Side-chain swaps in a nanobody against ribosomal protein bS6

The starting design is a 116-residue nanobody that sits against the β-strands of its target, small ribosomal subunit protein bS6 from Candidatus Gottesmanbacteria. Nothing was measured: all structures and effects on binding are computed predictions.

Target sequence: MQRKYELMLVLRPDFGIEEKPIREFVKKVSGDREVVELTIMGKKRLAYTIKKQTEGVYVAVTIAGPALKVVELEKQFKQGTDVLRYLLIVKE

Starting nanobody: QLQLVESGGGLVQAGGSMRLSCAASGTSDIALIGWHRQAPGKQRELVAKILVGFIFYDDSVKGRFTISRDNTKNTVYLQMNSLKVEDTAVYYCAAELFNSGTREYWGQGTQVTVSS

In silico complex, binder last:
Amino acid sequence: MQRKYELMLVLRPDFGIEEKPIREFVKKVSGDREVVELTIMGKKRLAYTIKKQTEGVYVAVTIAGPALKVVELEKQFKQGTDVLRYLLIVKE
Amino acid sequence: QLQLVESGGGLVQAGGSMRLSCAASGTSDIALIGWHRQAPGKQRELVAKILVGFIFYDDSVKGRFTISRDNTKNTVYLQMNSLKVEDTAVYYCAAELFNSGTREYWGQGTQVTVSS
């Protein structure tokens, strides 16, 4: 089954805004799915402190491929320190 | 636990105006919130949304409808102007939170009926 998702990632500020490290991270997150579009929106102040951070790097990603397993995605994010928050939207 | 309650629907003449409200309770961590509608016999469709501060409108309502958010009241509004009979539908408020998988939260809906 093919699904399309929009994924917004809020990364720790020390991750930086360089495309290559961000694209490699996004590729790891997407697995065997295609990264259709990736936009680095930049470093922005957070409305709240999250994990002692007052800023985050916002990255918007469109991915297409096999259905995501949310439990696996959240487990991956919890095991690392890079992702402060995510938003996942199912598209067509 | 997020709860959404719509209000403001009713009967209105074509060409008229109406304002819908969606009161949100339970959290301020809303990443996406907006309005959908479902006309009789049709699939539910997006009308307008606020996604992390960006506003989107379906083409059929651009220039006529305005979505806005009042964070102090935790409420989202849909101002509907120049209403047409084809705008008749049940209007639903819907939201997604950060860190909540693909979970969607929906209100019970409010009927909007536009008469000619």
């Amino acid at each position: 089954m093919q699904r399309k998702y929009e994924l917004m990632l809020v990364l720790r500020p020390d991750f930086g805004i360089e495309e290559k490290p961000i694209r490699e991270f996004v590729k790891k997150v997407s697995g065997d799915r295609e990264v259709v579009e990736l936009t680095i929106m930049g470093k922005k102040r957070l409305a709240y402190t999250i994990k002692k951070q007052t800023e985050g790097v916002y990255v918007a990603v469109t991915i297409a491929g096999p259905a995501l397993k949310v439990v696996e995605l959240e487990k991956q994010f919890k095991q690392g320190t890079d992702v402060l928050r995510y938003l996942l939207i199912v598209k067509e | 636990q997020l709860q959404l309650v719509e209000s403001g629907g009713g009967l209105v003449q074509a060409g008229g105006s109406m304002r819908l409200s969606c009161a949100a309770s339970g959290t301020s961590d809303i990443a996406l919130i907006g309005w959908h509608r479902q006309a009789p016999g049709k699939q539910r469709e997006l009308v307008a949304k606020i996604l992390v501060g960006f506003i989107f409108y379906d083409d059929s309502v651009k220039g006529r409808f305005t979505i806005s958010r009042d964070n102090t009241k935790n409420t989202v509004y849909l101002q509907m102007n120049s209403l047409k009979v084809e705008d008749t539908a049940v209007y639903y408020c819907a939201a997604e939170l950060f860190n909540s998988g693909t979970r969607e939260y929906w209100g019970q809906g409010t009927q909007v009926t536009v008469s000619s």

Numbering runs sequentially along each chain, without an antibody scheme. In the binder's CDR3 loop, Phe98 through Thr102 lie along the target strand from Arg85 to Val90. In CDR1, Asp29 forms a salt bridge with target Arg85, while Ala31 and Leu32 rest on target Leu87 and Ile89. In CDR2, Val52 and Phe54 meet target Met8 and Met41.

Each candidate is built from the best design so far, the incumbent, and compared with it. Swapped residues are always the binder's, and the partners they touch are the target's.

1. Q: The backbone of Ser100 hydrogen-bonds to target Tyr86. What does asparagine in place of Ser100 do? A: The candidate ranks better and becomes the incumbent. Asn100 only grazes target Glu74 and Tyr86, so the contacts do not explain the gain.

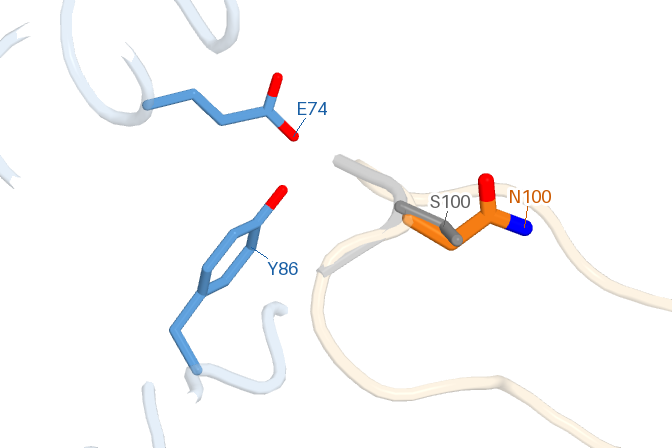
Asparagine (orange) in place of Ser100 (gray), with target Glu74 and Tyr86 (blue). These views use one predicted model apiece and draw its polar contacts as dashes; the text counts only contacts that most of the models share.

2. Q: Glu96 brushes target Leu87 through Ile89, Phe98 rests on Arg85 and Leu87, and Asn99 hydrogen-bonds to the Tyr86 backbone. How does a candidate fare with tryptophan in place of Glu96, isoleucine in place of Phe98 and methionine in place of Asn99? A: It scores far below the incumbent, and its pose is uncertain. Losing an aromatic ring and a hydrogen-bonding amide may loosen CDR3, though no single swap can be blamed.

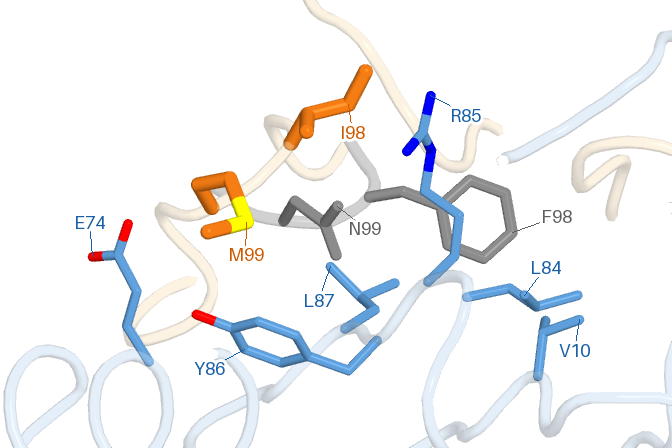
Methionine in place of Asn99 and isoleucine in place of Phe98, with target Arg85, Tyr86 and Leu87.

3. Q: Phe98 contacts target Arg85 and Leu87, Asn100 grazes Glu74 and Tyr86, and Thr102 lies against Leu88 and Val90. What about tyrosine in place of Phe98, threonine in place of Asn100 and arginine in place of Thr102? A: This set ranks far worse and cannot be placed reliably. One possibility is that a long, charged arginine suits the nonpolar Leu88 and Val90 poorly.

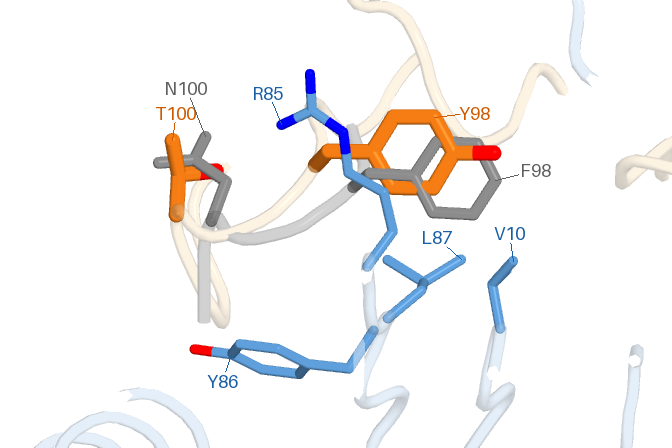
Tyrosine in place of Phe98 and threonine in place of Asn100, with target Val10, Arg85, Tyr86 and Leu87.

4. Q: Val52 sits against target Met8 and Tyr58, while Asn100 skims Glu74 and Tyr86. What follows from methionine in place of Val52 and leucine in place of Asn100? A: Predicted affinity decreases sharply, and no dependable pose emerges. Methionine may crowd its neighbours, or leucine may be left in polar surroundings.

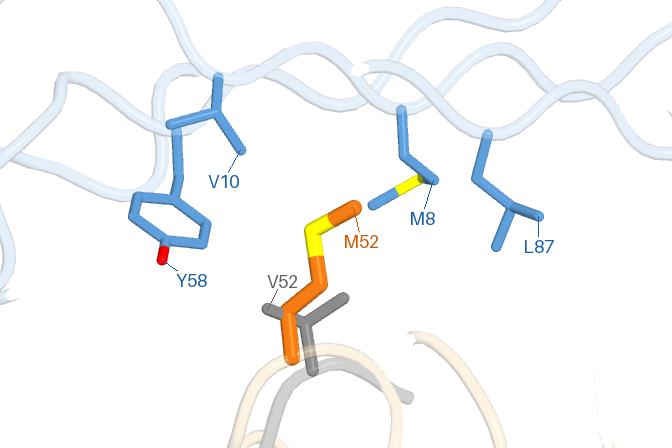
Methionine in place of Val52, with target Met8, Val10, Tyr58 and Leu87.

5. Q: Ser28 has no lasting target contact, Phe98 meets Arg85 and Leu87, and Asn100 grazes Glu74 and Tyr86. What happens with threonine in place of Ser28, tryptophan in place of Phe98 and serine in place of Asn100? A: The candidate comes out ahead in the prediction, and all three swaps carry forward. Trp98 spans target Met8, Val10, Tyr58, Arg85, Tyr86 and Leu87, while contacts at 28 and 100 are unchanged. The larger ring plausibly covers more nonpolar surface, but this candidate alone cannot assign the credit.

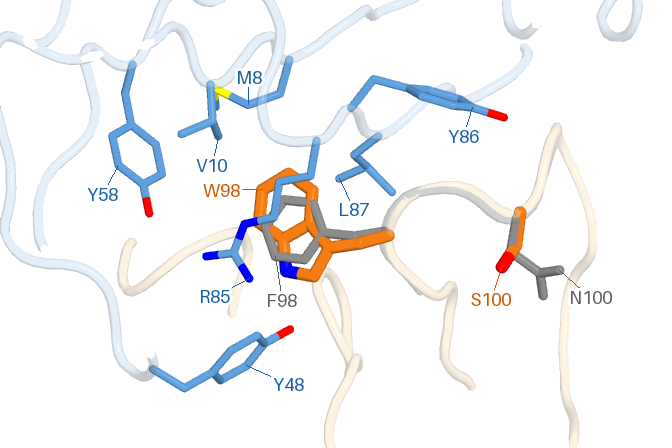
Tryptophan in place of Phe98 and serine in place of Asn100, with target Met8, Val10, Tyr58 and Arg85 through Leu87.

6. Q: Glu96 lightly touches target Leu87, Leu88 and Ile89. How does aspartate in place of Glu96 compare? A: It ranks about level, and the incumbent stays. Asp96 brushes target Leu87 and Ile89, and binder Leu51 gains contact with target Met8. Shortening such a lightly engaged acid seems to matter little.

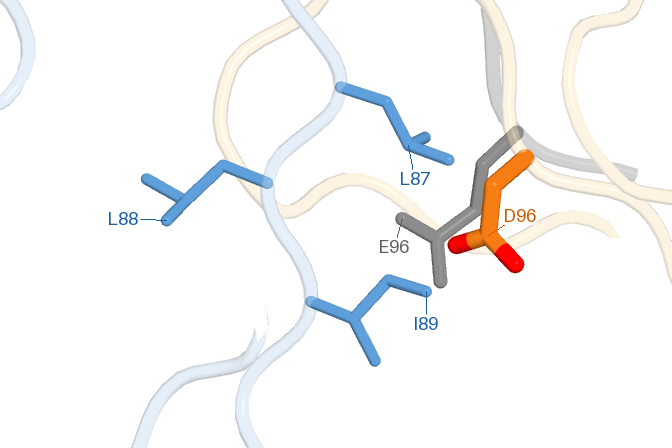
Aspartate in place of Glu96, with target Leu87, Leu88 and Ile89.

7. Q: Trp98 covers the target patch around Met8, Val10 and Leu87, and Asn99 bonds to the Tyr86 backbone. What comes of phenylalanine in place of Trp98 and tyrosine in place of Asn99? A: The pair is expected to hurt binding badly, and the pose is unresolved. A smaller ring at 98 and a missing amide at 99 could both contribute.

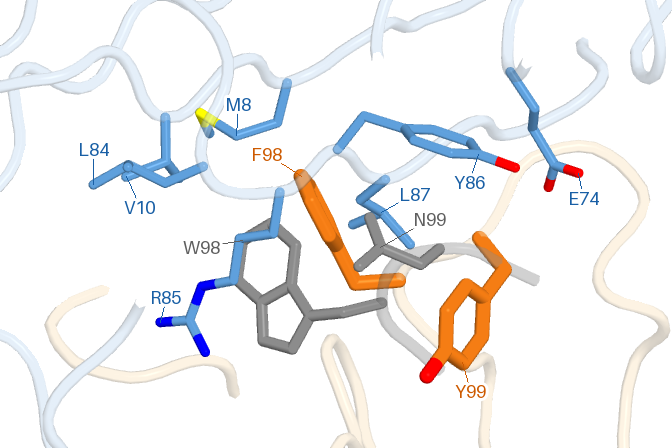
Phenylalanine in place of Trp98 and tyrosine in place of Asn99, overlaid on the incumbent's pose, with target Met8, Val10 and Arg85 through Leu87.

8. Q: Trp98 reaches from target Met8 and Val10 across to Arg85 through Leu87. What does serine in place of Trp98 do? A: The candidate falls far behind in the prediction, with no trustworthy placement. A small, polar side chain probably leaves this largely nonpolar patch uncovered.

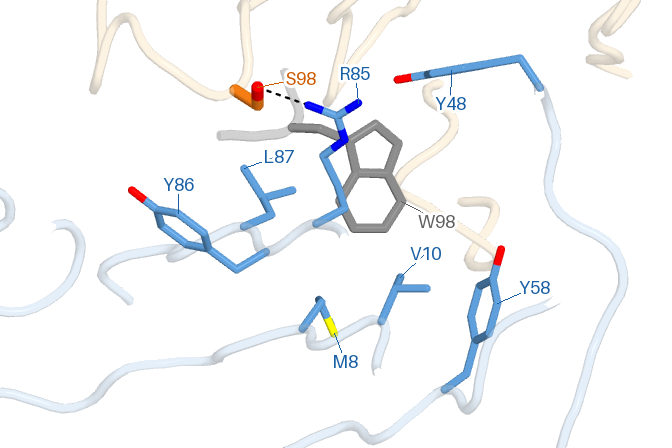
Serine in place of Trp98, with target Met8, Val10, Tyr58 and Arg85 through Leu87.

9. Q: Leu32 leans on target Ile89, and Trp98 on the patch around Met8 and Leu87. What about glutamine in place of Leu32 and leucine in place of Trp98? A: Together they score far below the incumbent, leaving the pose in doubt. Leucine may be a poor substitute for a broad, flat ring, and glutamine may be too polar for Ile89.

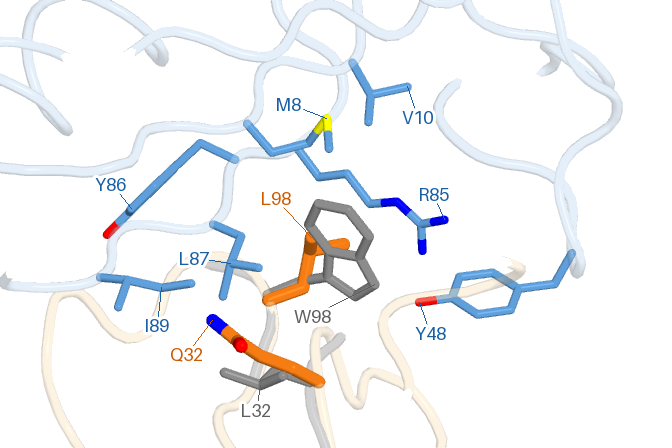
Leucine in place of Trp98 and glutamine in place of Leu32, overlaid on the incumbent's pose, with target Met8, Val10, Leu87 and Ile89.

10. Q: Asp29 now hydrogen-bonds to target Tyr48, Ser100 skims Glu74 and Tyr86, and Thr102 meets Leu88 and Val90. What follows from leucine in place of Asp29, tyrosine in place of Ser100 and isoleucine in place of Thr102? A: Predicted affinity decreases steeply, and the new contacts cannot be read reliably. Leucine cannot supply aspartate's side-chain hydrogen bond, though added bulk in CDR3 could matter as much.

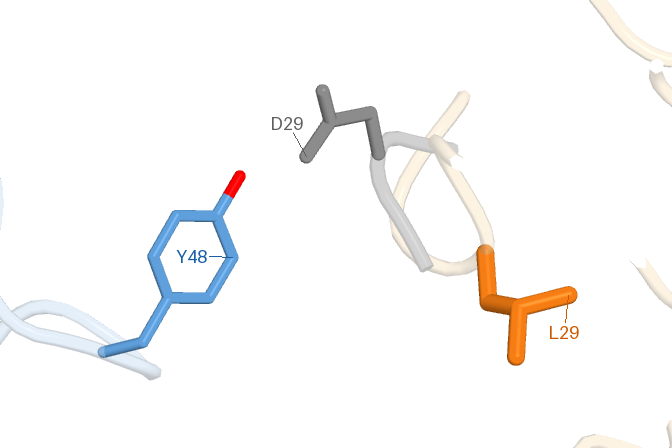
Leucine in place of Asp29, overlaid on the incumbent's pose, with target Tyr48.

11. Q: Trp98 touches target Met8, Val10, Tyr58 and Arg85 through Leu87. How does phenylalanine in place of Trp98 fare alone? A: It ranks far worse. Phe98 keeps Arg85 through Leu87 but loses Met8, Val10 and Tyr58. A like-charge approach between binder Lys49 and target Lys91 also disappears, without rescuing the result. This isolates tryptophan's contribution to candidate 5 and suggests that its reach is what counts.

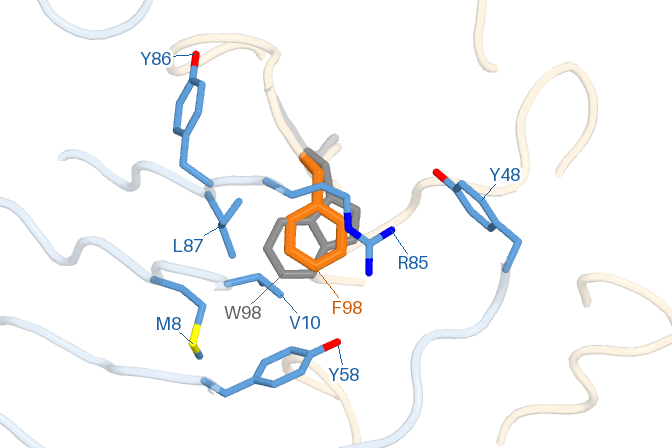
Phenylalanine in place of Trp98, with target Met8, Val10, Tyr58 and Arg85 through Leu87.

12. Q: Asp29 hydrogen-bonds to target Tyr48, and the Gly101 backbone to target Tyr86. What happens with glycine in place of Asp29 and asparagine in place of Gly101? A: The candidate comes out far behind in the prediction, without a reliable pose. The Tyr48 bond may be missed, or CDR3 may need glycine's small size and backbone freedom.

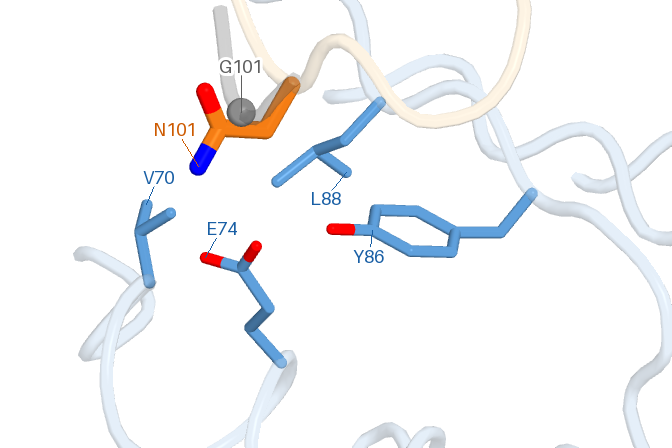
Asparagine in place of Gly101, with target Val70, Glu74, Tyr86 and Leu88.

13. Q: Leu51 makes only glancing contact with target Leu87 and Ile89. What does tryptophan in place of Leu51 do? A: It scores far below the incumbent. Trp51 presses against target Met8, Met41 and Leu87, so the contacts alone do not explain the loss. Its bulk may disturb the fit of the surrounding loops.

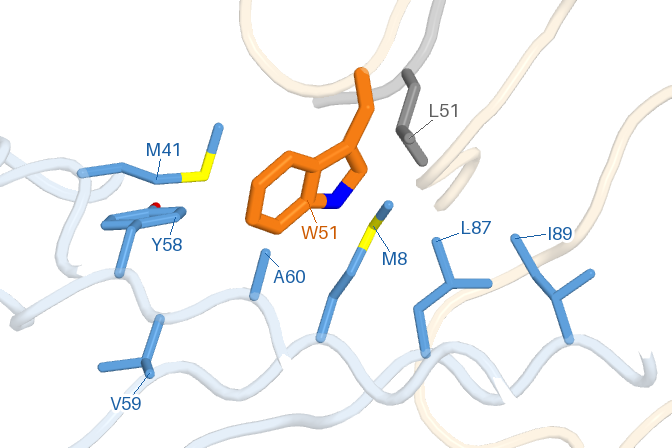
Tryptophan in place of Leu51, with target Met8, Met41, Leu87 and Ile89.

14. Q: Asp29 bonds to target Tyr48, and Leu32 rests on target Ile89. What comes of tyrosine in place of Asp29 and aspartate in place of Leu32? A: A large decrease in predicted affinity follows, along with an uncertain pose. A charge against nonpolar Ile89 would likely be costly, although the tyrosine may share the blame.

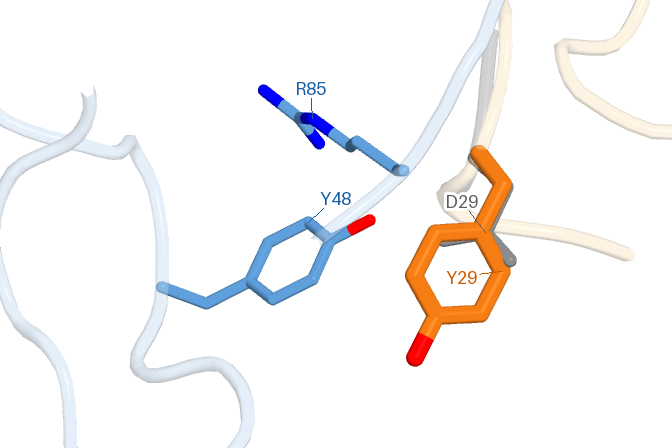
Tyrosine in place of Asp29, overlaid on the incumbent's pose, with target Tyr48 and Arg85.

15. Q: Leu51 grazes target Leu87 and Ile89, while Val52 sits against Met8 and Tyr58. What about isoleucine in place of Leu51 and aspartate in place of Val52? A: The candidate scores above the incumbent and replaces it. Ile51 settles on target Met8 and Leu87. Asp52 forms salt bridges with target Lys44 and Arg85, makes a backbone hydrogen bond with Lys44, and both touches and hydrogen-bonds to Tyr58. Binder Lys49 trades its closeness to target Lys91 for a salt bridge with target Glu6, and binder Leu32 and Phe54 gain target Leu87 and Tyr58, respectively. Better charge matching is a likely reason, but neither swap is tested alone.

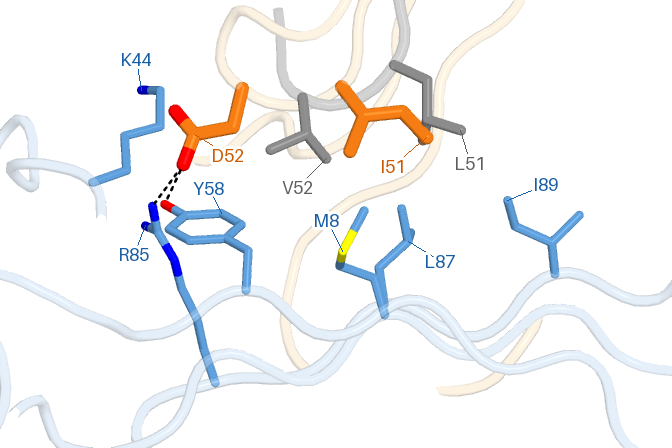
Aspartate in place of Val52 and isoleucine in place of Leu51, with target Met8, Lys44, Tyr58, Arg85 and Leu87.

16. Q: Glu96 now lies against target Leu87 and Ile89, and Trp98 covers Met8, Val10 and Arg85 through Leu87. How do histidine in place of Glu96 and phenylalanine in place of Trp98 compare? A: The pair ranks worse. His96 keeps the same partners, but Phe98 holds only Arg85 and Leu87, and binder Leu32 loses target Ile89. The smaller ring is the likelier cause, given candidate 11.

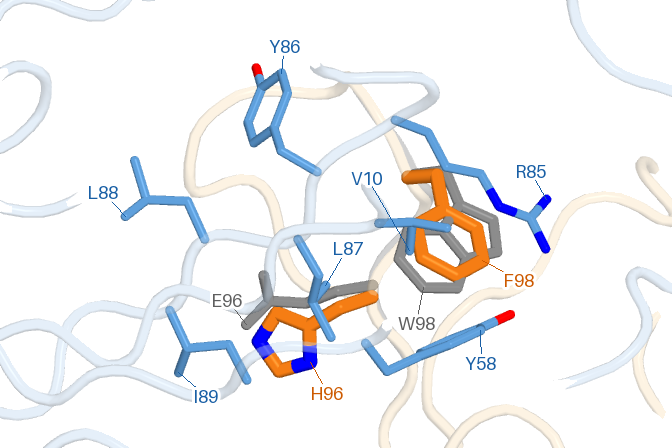
Phenylalanine in place of Trp98 and histidine in place of Glu96, with target Val10 and Arg85 through Ile89.

17. Q: Ala31 rests on target Leu87. What follows from phenylalanine in place of Ala31? A: The swap is expected to hurt binding greatly, and the nanobody cannot be positioned with confidence. A space that suits a methyl group probably has no room for a ring.

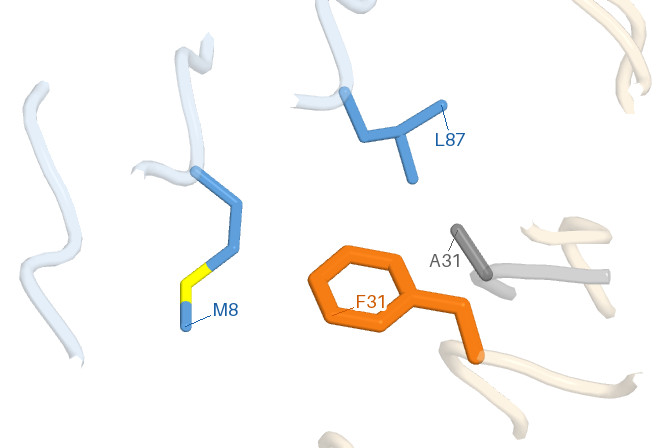
Phenylalanine in place of Ala31, with target Met8 and Leu87.

18. Q: Phe54 lies against target Met41, Lys44 and Tyr58, and the Gly101 backbone bonds to Tyr86. What happens with tyrosine in place of both Phe54 and Gly101? A: The candidate ranks far worse, and its pose is unclear. As in candidate 12, a side chain at 101 may disrupt CDR3, though the added hydroxyl at 54 cannot be ruled out.

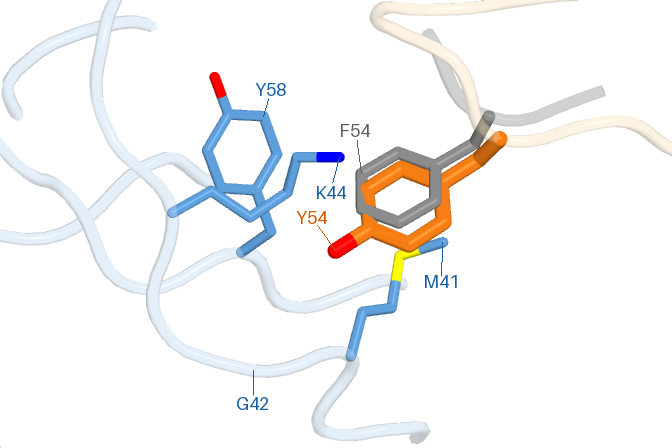
Tyrosine in place of Phe54, with target Met41, Gly42, Lys44 and Tyr58.

The best design overall is candidate 15, which ranks far better than the start in the prediction. It carries threonine in place of Ser28, isoleucine in place of Leu51, aspartate in place of Val52 and tryptophan in place of Phe98.

Final nanobody: QLQLVESGGGLVQAGGSMRLSCAASGTTDIALIGWHRQAPGKQRELVAKIIDGFIFYDDSVKGRFTISRDNTKNTVYLQMNSLKVEDTAVYYCAAELWNSGTREYWGQGTQVTVSS

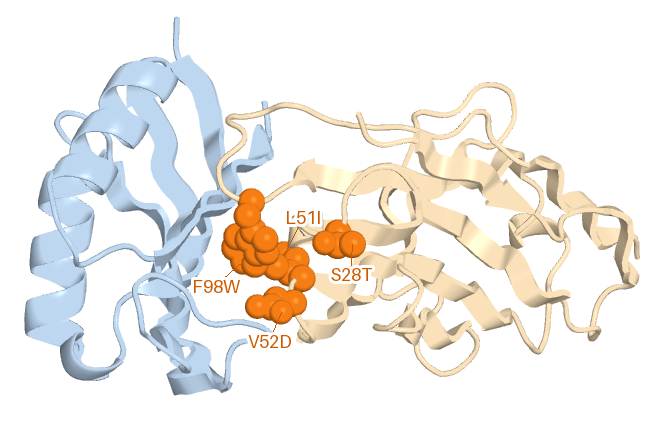
The whole final complex, with the target pale blue, the binder pale orange and the side chains that differ from the start as orange spheres.

Against this target, the predictions favor a binder that covers the nonpolar strand surface and matches the charges beside it. The clearest preference is for tryptophan at binder position 98, reaching target Met8 and Val10 as well as Arg85 through Leu87. Next to it, the favored design keeps Asn99 and Gly101 hydrogen-bonded to target Tyr86, and Thr102 on target Leu88 and Val90. In CDR1, it keeps a small Ala31 on target Leu87, a nonpolar Leu32 on Leu87 and Ile89, and Asp29 bonded to Tyr48. Of these supporting positions, only 31 is tested alone.

In CDR2, the predictions favor aliphatic Ile51 together with acidic Asp52, which faces target Lys44 and Arg85. Binder Lys49 pairs with target Glu6, and the Phe54 ring rests on target Met41, Lys44 and Tyr58.

The predictions disfavor a smaller side chain at binder position 98 and bulky rings at 31 or 51. Less certainly, since the evidence comes from combined swaps, they also disfavor polar residues at 32 and the replacement of Asp29, Asn99, Gly101 or Thr102.